The binder covered a largely helical surface of a guanylate cyclase domain-containing protein from Bacteroidota, where aromatic side chains lay among charged ones and loops lined the edges. All structures here were computed, and each verdict reflects a prediction about the interface rather than a measured affinity.

Target: MKNHKYLLYIDILGFADLVKTDYDKIRLLFKKIDELNVHRHNAFQTIVFSDTILILNKIAPRNTHEHEYLVMYACEFAQDLMFRCIDLEIQFRAILTYGDFFYEKLENIEAYHGKALVNAYYKEKDINSLGLFIDKSILQYNTIFKTTQFDKDLDFVFLTQNLERLCYFYDASNIPLDPFLIDQACEFPYLKDEVKILETLKKNIDTQIDSKIRGKYLQAYHFYQQRYKVFIDQLEKNDFDYKIVSPTAEWT

Starting design, a 64-residue minibinder: SEFRWSVRALRRWYYFVLGIKKRGEDHSEFLEEFIREFKGVIEYLPEHREKLEALYDKFMAKLL

Computed backbone of the complex, before any changes:
């Protein structure tokens, strides 16, 4: 039986250390995972095991629009987790892929397996970065999010859509910008959150003593630097004060 | 907050349906799903009804 599904495979970074040092943060993390928008959507199911979150569609897509729908939502669920984790300062590494996946509840066990899971596991171990990555084989169905190449198999996904729209419509060298002009493109509270994500990445680059962990932050920050260079240069010069974009805007 | 998360999700769906329409393809099935989901969010967050209804009207002006 062919059972091809979209699989969003999420790995919470630093989970083992948090279990040892901050179990309250682990409890808060699981509460945020339980509150994800995915659980309000009947087309998806979620499996959580330790630091791993698996999100998959229940019913196979029948046409191109259903493929695009599932890809949009899978990316949005990763984005949802990203925003919900800002205050916890928790990062993750995630892969969206498409392939064989089998899940069944038997009398005494719940079993899951398949090529999609095996491929996600091996590809995830090779990602020296943070954030969401998408398999190039399904990029044709991504109509919503911008991406950049990471390696031969994967693209990095820009989940910071308010930053993307800001930089697409306006020249960041001209900040501060009139809030009325940019309000049509951006939601200021989410742009604020996206700046906080960038600030957190930069602070971890500057303070993380473990070179392997620091390398993941550095690579993730590098994707944003390359795409949003002028804007990020301005943020760095101004200590990541998001209000420099438009001081009179409604940031709350 | 639940309002901000819900608006973000609805805006994604809005762009998805709008994209189908702009490509000249039949967006009617996903438009009906968007309407149903949006109205569900309004019922879920009654303290934000006025803001959500204003956003709904703005989105529907482009989708119809």
């Amino acid at each position: 039986m062919k059972n091809h599904k979209y699989l969003l495979y999420i790995d919470i970074l630093g989970f083992a250390d948090l279990v040892k040092t901050d179990y309250d943060k682990i409890r808060l993390l699981f509460k945020k995972i339980d509150e994800l928008n995915v659980h309000r959507h009947n087309a998806f199911q979620t499996i959580v095991f330790s630091d791993t979150i698996l999100i998959l569609n229940k019913i196979a897509p029948r046409n191109t629009h259903e493929h695009e729908y599932l890809v949009m939502y899978a990316c949005e669920f990763a984005q949802d987790l990203m925003f919900r984790c800002i205050d916890l300062e928790i990062q993750f590494r995630a892969i969206l892929t498409y392939g064989d996946f089998f899940y069944e509840k038997l009398e005494n066990i719940e079993a899951y397996h398949g090529k999609a899971l095996v491929n996600a596991y091996y590809k995830e171990k090779d990602i020296n970065s943070l954030g969401l990555f998408i398999d190039k084989s399904i990029l044709q169905y991504n109509t919503i999010f911008k991406t950049t190449q990471f390696d031969k198999d994967l693209d990095f996904v820009f989940l910071t859509q308010n930053l993307e729209r800001l930089c697409y419509f306006y020249d960041a060298s001209n900040i501060p910008l009139d809030p009325f002009l940019i309000d049509q493109a951006c939601e200021f509270p989410y742009l604020k959150d996206e700046v906080k994500i960038l600030e957190t990445l930069k602070k971890n680059i500057d303070t993380q003593i473990d070179s392997k962990i620091r390398g993941k932050y550095l690579q993730a920050y590098h994707f944003y630097q390359q795409r949003y260079k002028v804007f990020i240069d301005q943020l760095e010069k101004n200590d990541f004060d998001y209000k420099i974009v438009s001081p009179t805007a409604e940031w709350t | 907050s639940e309002f901000r998360w819900s608006v973000r999700a609805l805006r994604r769906w809005y762009y998805f349906v709008l994209g189908i329409k702009k490509r000249g393809e039949d967006h009617s099935e996903f438009l009906e799903e968007f309407i149903r989901e949006f109205k569900g969010v309004i019922e879920y967050l009654p303290e934000h009804r006025e803001k959500l209804e204003a956003l709904y009207d703005k989105f529907m002006a482009k989708l119809l």

The binder's first helix made most of the contacts, running from target F83, R84 and Y190 at one end to target H65, E68 and Y69 at the other. Each step made one change to the baseline, the best design up to that point.

Step 1 was R23→N, and its predicted effect on binding was a wash. Binder R23, late in the first helix, had formed a salt bridge with target E68, whereas asparagine found no lasting partner. The bridge seemed dispensable, although shifts elsewhere, including a new one between binder E2 and target R84, may have compensated. R23 stayed.

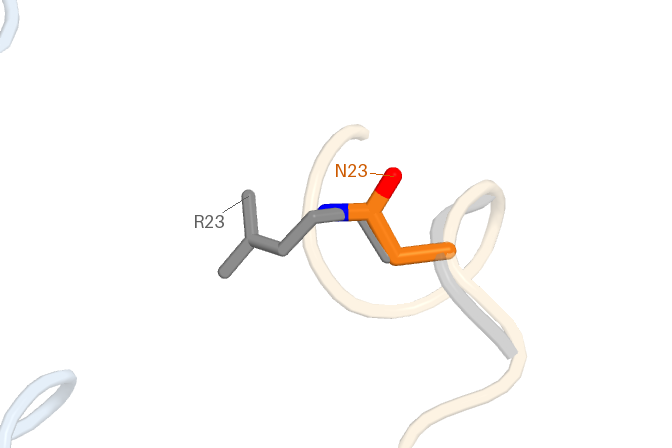
R23→N, with the old binder laid onto the new pose and the old side chain gray, the new orange; target residues, blue in close-ups, are here too distant to be drawn. In every panel, a dashed line is a polar contact in that particular model; the text counts only contacts that most of the models share.

In step 2, the modelled binding outcome for W5→F, compared with the baseline, was a draw. In the first helix, phenylalanine rested against target F83 and R84 as tryptophan had, while the position's backbone hydrogen bond moved from target Y190 to N37. The smaller ring apparently did an equivalent job, and the change was not kept.

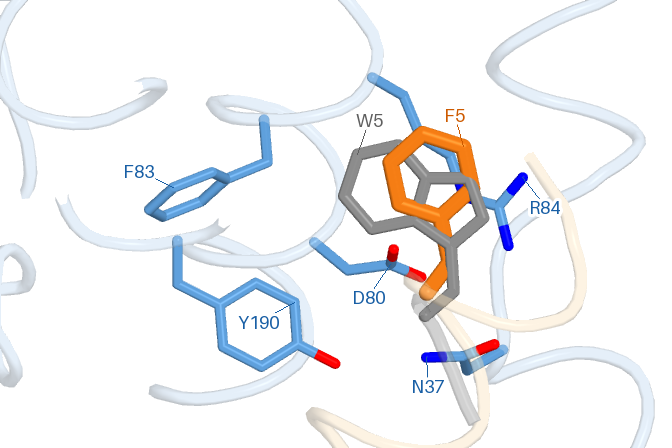
W5→F beside target N37, D80, F83, R84 and Y190.

With F16→I in step 3, the predicted interaction suffered badly. Binder F16, in the first helix, had lain against target E68, Y69 and M72. The variant could not be placed reliably, so its contacts were unknown. A short, branched side chain probably could not replace the broad face of the ring, and F16 was retained.

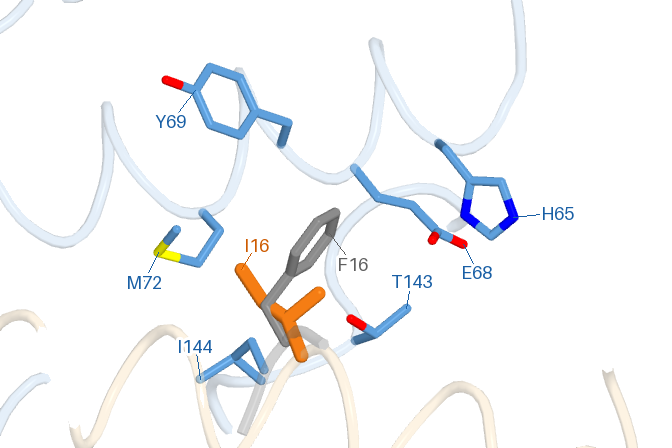
F16→I with target H65, E68, Y69, M72, T143 and I144.

Step 4 brought W5→H, and the computed binding outlook was strongly positive. Histidine kept the packing against target R84, gave up F83, and traded the backbone hydrogen bond to target Y190 for one to N37. Binder E2 also paired with target R84. Both new bonds had appeared with phenylalanine too, so the likelier advantage was a small, polar ring that suited the charged surroundings. H5 entered the baseline.

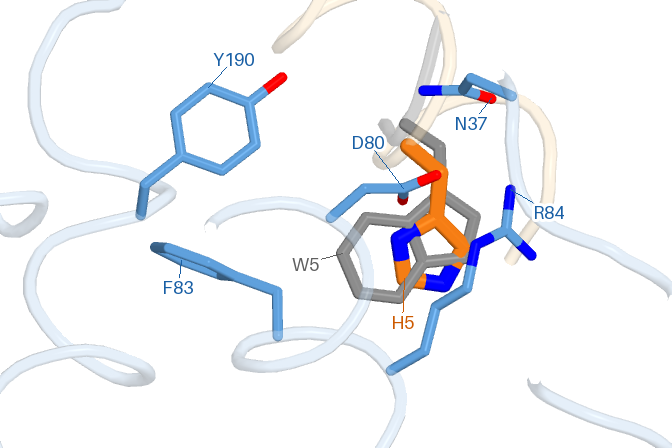
W5→H among target N37, D80, F83, R84 and Y190.

Introduced into this baseline in step 5, F30→Y produced no net change in predicted binding. Either ring, projecting from the second helix, leaned on target H65 and Y69, and the added hydroxyl gained no hydrogen bond to the target. Extra packing elsewhere, such as binder A9 against target E76, brought no evident benefit. F30 remained.

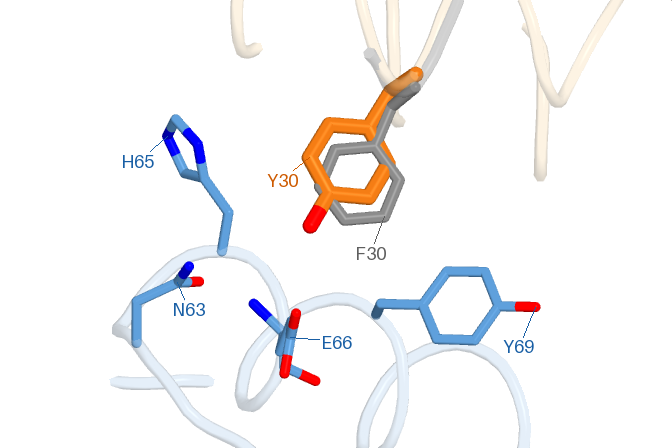
F30→Y near target N63, H65, E66 and Y69.

Step 6, W13→K, amounted to an upgrade in expected binding. In the middle of the first helix, tryptophan had contacted target Y69, M72 and Y73, hydrogen-bonding to the last. Lysine still lay along both tyrosines, as its long hydrocarbon stem allows. Meanwhile the binder's second helix gained hydrogen bonds from E37 to target Y73 and from Y44 to target R40, suggesting that removing the bulky ring let that helix engage. K13 was carried forward.

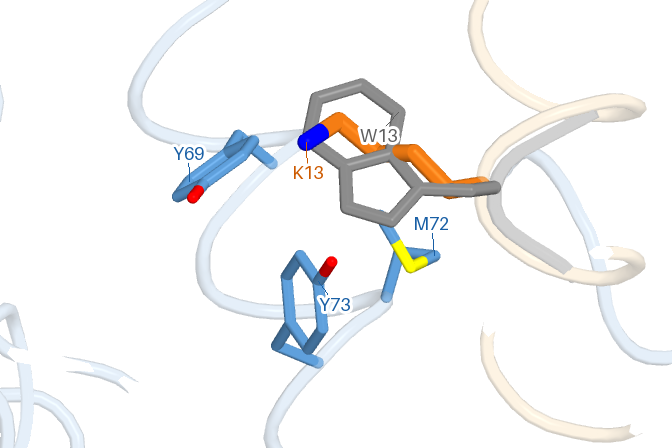
W13→K against target Y69, M72 and Y73.

Step 7 tried R23→W, a large predicted impairment of binding. The salt bridge to target E68 disappeared, and tryptophan made no consistent contact in return. Asparagine had lost that bridge harmlessly in an earlier baseline, so the loss alone was a poor explanation. Perhaps a large hydrophobic ring fitted this polar edge badly, or the bridge now mattered more. The change was dropped.

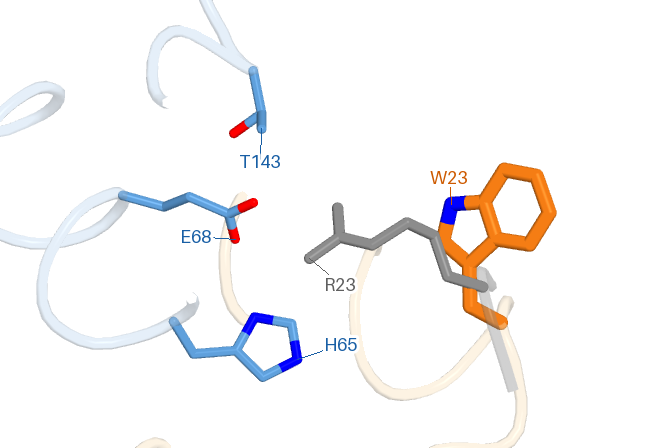
R23→W with target H65, E68 and T143.

For R12→N in step 8, the computed binding outcome was a gain over the baseline. This first-helix arginine had packed against target E76, F145 and Q161, with a hydrogen bond to Q161. Asparagine sat against target E76 and I144 and hydrogen-bonded to both Q79 and Q161. A compact side chain plausibly fitted this partly polar site more easily, and N12 joined the baseline.

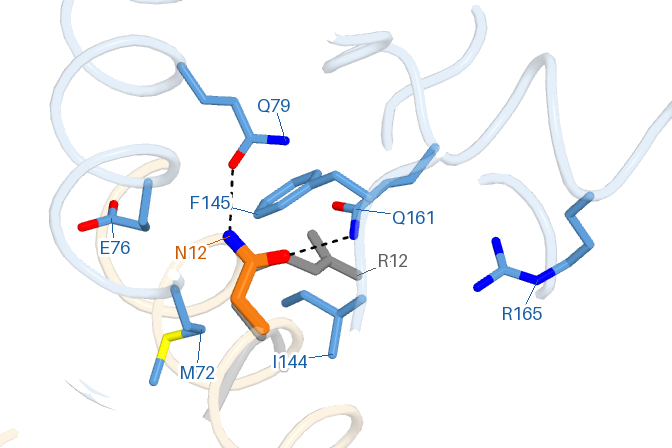
R12→N amid target E76, Q79, I144, F145 and Q161.

The modelled interaction was essentially unaffected by E37→D in step 9. From the second helix, glutamate had hydrogen-bonded to target Y69 and Y73, while aspartate, one carbon shorter, only grazed Y73. Binder E33 picked up a hydrogen bond to target Y69, which may have covered the loss. The baseline kept E37.

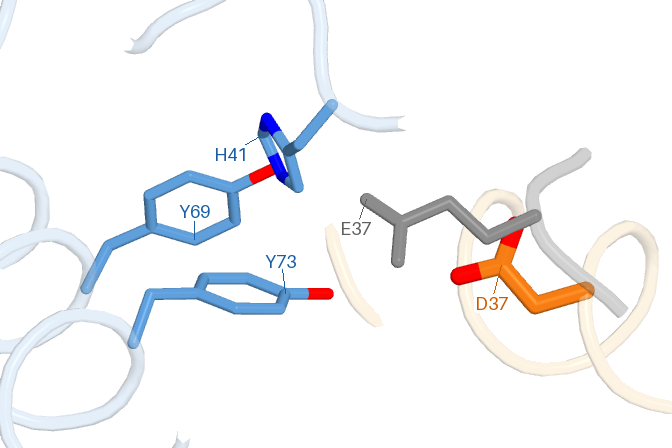
E37→D near target H41, Y69 and Y73.

Step 10 was R11→E, and the predicted binding outlook was sharply negative. In the baseline, this first-helix arginine only brushed target C186, P189 and Y190, and the variant had no dependable bound arrangement. Such light contacts did not explain so large an effect. Charge repulsion was one possibility, since binder R11 had paired with target E187 in the starting design. R11 stayed.

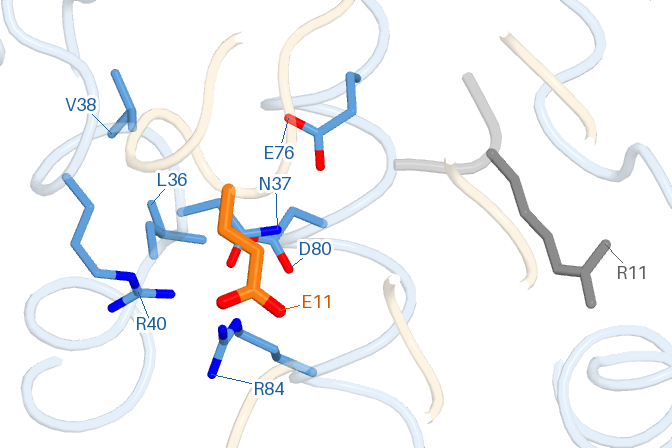
R11→E, with the variant laid onto the earlier design's pose, shown with target residues including N37, R40, E76, D80 and R84.

Placed in the baseline at step 11, Y15→E left expected binding about where it was. The first-helix tyrosine had hydrogen-bonded to target R165, whereas glutamate made only glancing contact with target I144 and R165. An opposite charge nearby thus did not guarantee a salt bridge, and the original bond appeared to matter little. Y15 was retained.

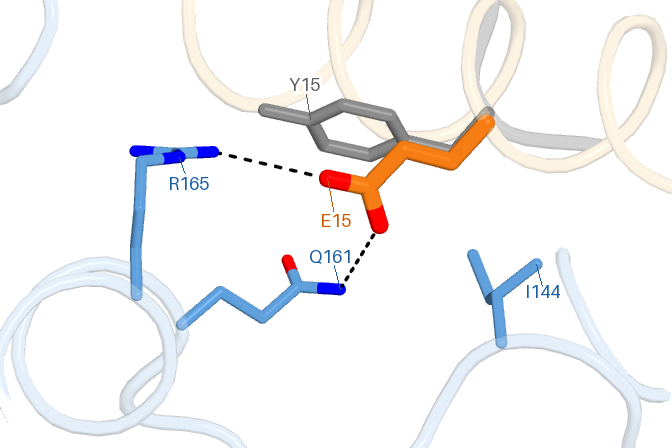
Y15→E beside target I144, Q161 and R165.

Step 12, K62→E, was best read as neutral for predicted binding. Neither side chain at this third-helix position held a contact with the target, which probably explained why reversing the charge made so little difference. The baseline stood.

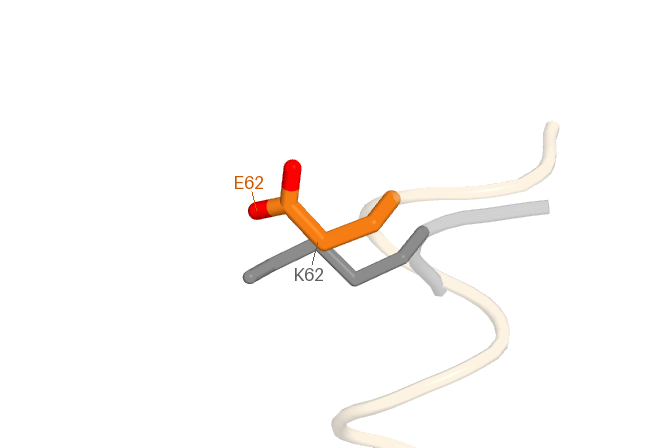
K62→E, with no target residue near enough to be drawn.

N12→L, in step 13, was a probable wash for modelled binding. Leucine gave up asparagine's hydrogen bonds to target Q79 and Q161 and packed against target E76, F145 and Q161. Binder R8 took up a hydrogen bond to target Q79, and binder H5 met target F83. Packing by a similarly sized residue, with these adjustments, seemed to substitute for the polar bonds. N12 remained.

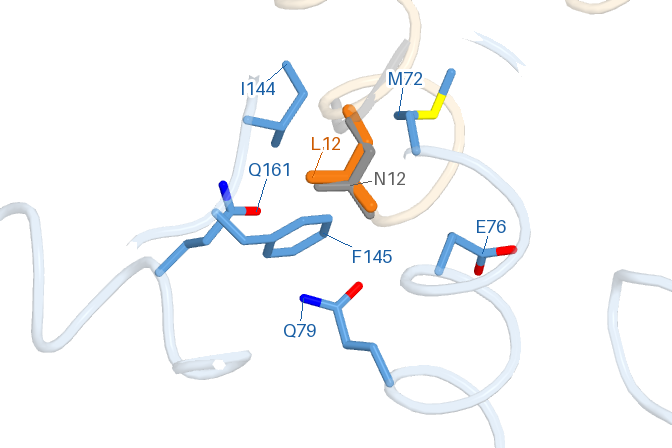
N12→L with target E76, Q79, I144, F145 and Q161.

Against the baseline, the computed binding result for R4→M in step 14 was a tie. Near the start of the first helix, arginine had made a salt bridge with target D193 and a hydrogen bond to the backbone of target P189. Methionine lost both, but lay against target P189 and Y190 and preserved the backbone hydrogen bond to Y190. Nonpolar contact apparently served about as well here, and R4 was left in place.

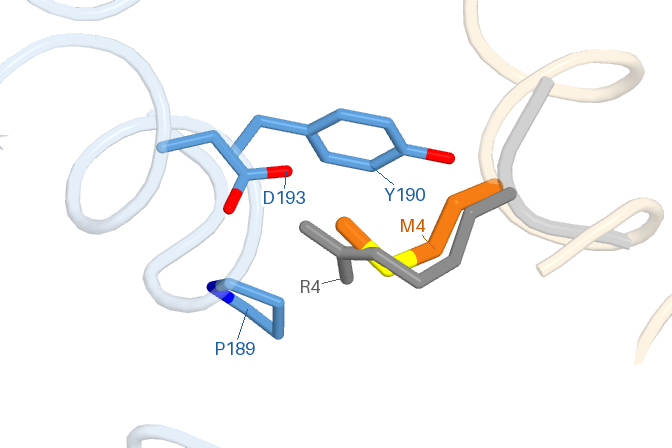
R4→M next to target P189, Y190 and D193.

With N12→W in step 15, the predicted interaction suffered. Tryptophan spread across target E76, Q79, I144, F145 and Q161, keeping the hydrogen bond to Q79 but losing that to Q161. Binder K13 also lost its contact with target M72. Since arginine too had fared worse than asparagine, while leucine had matched it, excess bulk was the likely problem. The change was discarded.

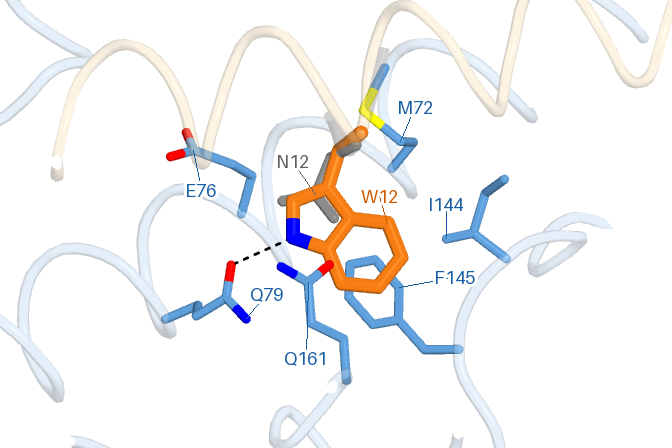
N12→W among target M72, E76, Q79, I144, F145 and Q161.

Reintroduced in step 16, now alongside K13 and N12, F30→Y again produced no net change in expected binding. Tyrosine kept the packing against target H65 and Y69 but lost that against E66, and binder E29 no longer sat close to the like charge of target E66. Lost packing and relieved repulsion may have offset each other. F30 stayed.

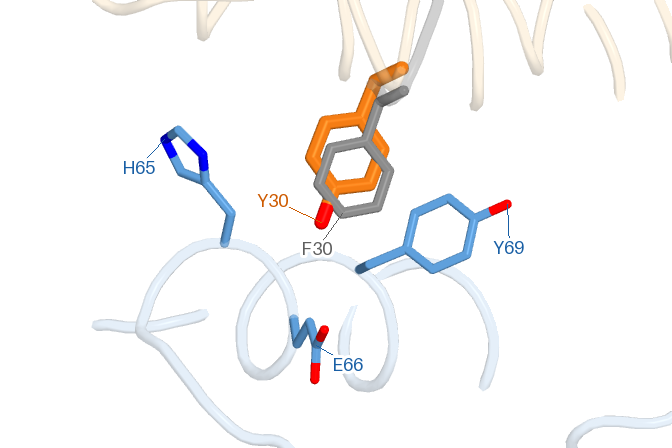
F30→Y against target H65, E66 and Y69.

The best design overall carried W5→H/R12→N/W13→K, and its predicted binding was far better than that of the start, with a confidently modelled interface.

Final design: SEFRHSVRALRNKYYFVLGIKKRGEDHSEFLEEFIREFKGVIEYLPEHREKLEALYDKFMAKLL

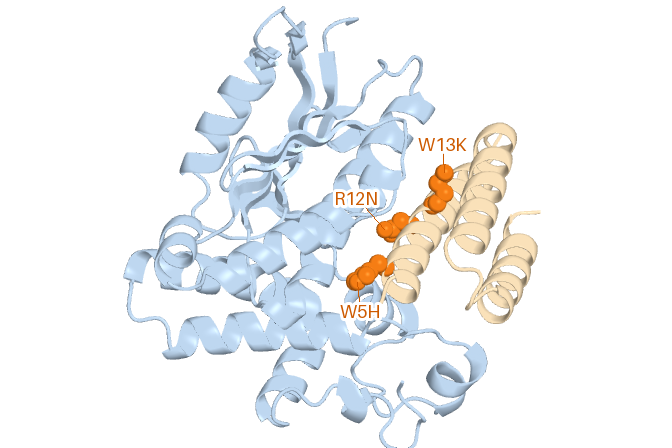
The whole final complex, with the target pale blue, the binder pale orange and the side chains of W5→H/R12→N/W13→K as orange spheres.

The predictions favored a binder whose first helix carried the interface. They preferred an aromatic ring at binder position 16 against target E68, Y69 and M72, and a small polar ring at position 5 beside target R84. Position 12 suited a compact side chain, polar or nonpolar, near target E76 and Q161. At position 13, lysine was favored over tryptophan along target Y69 and Y73, where the second helix added hydrogen bonds. Binder R8 contacted target Q79, D80, F83 and Y190, but was never varied.

The changes to avoid, by the same predictions, were isoleucine at binder position 16, glutamate in place of R11, bulky residues at 12, and tryptophan at 23. Binder positions 4, 15, 30, 37 and 62 tolerated the substitutions tried. Across this surface, a side chain's size and fit seemed a better guide to predicted binding than how many target residues it touched.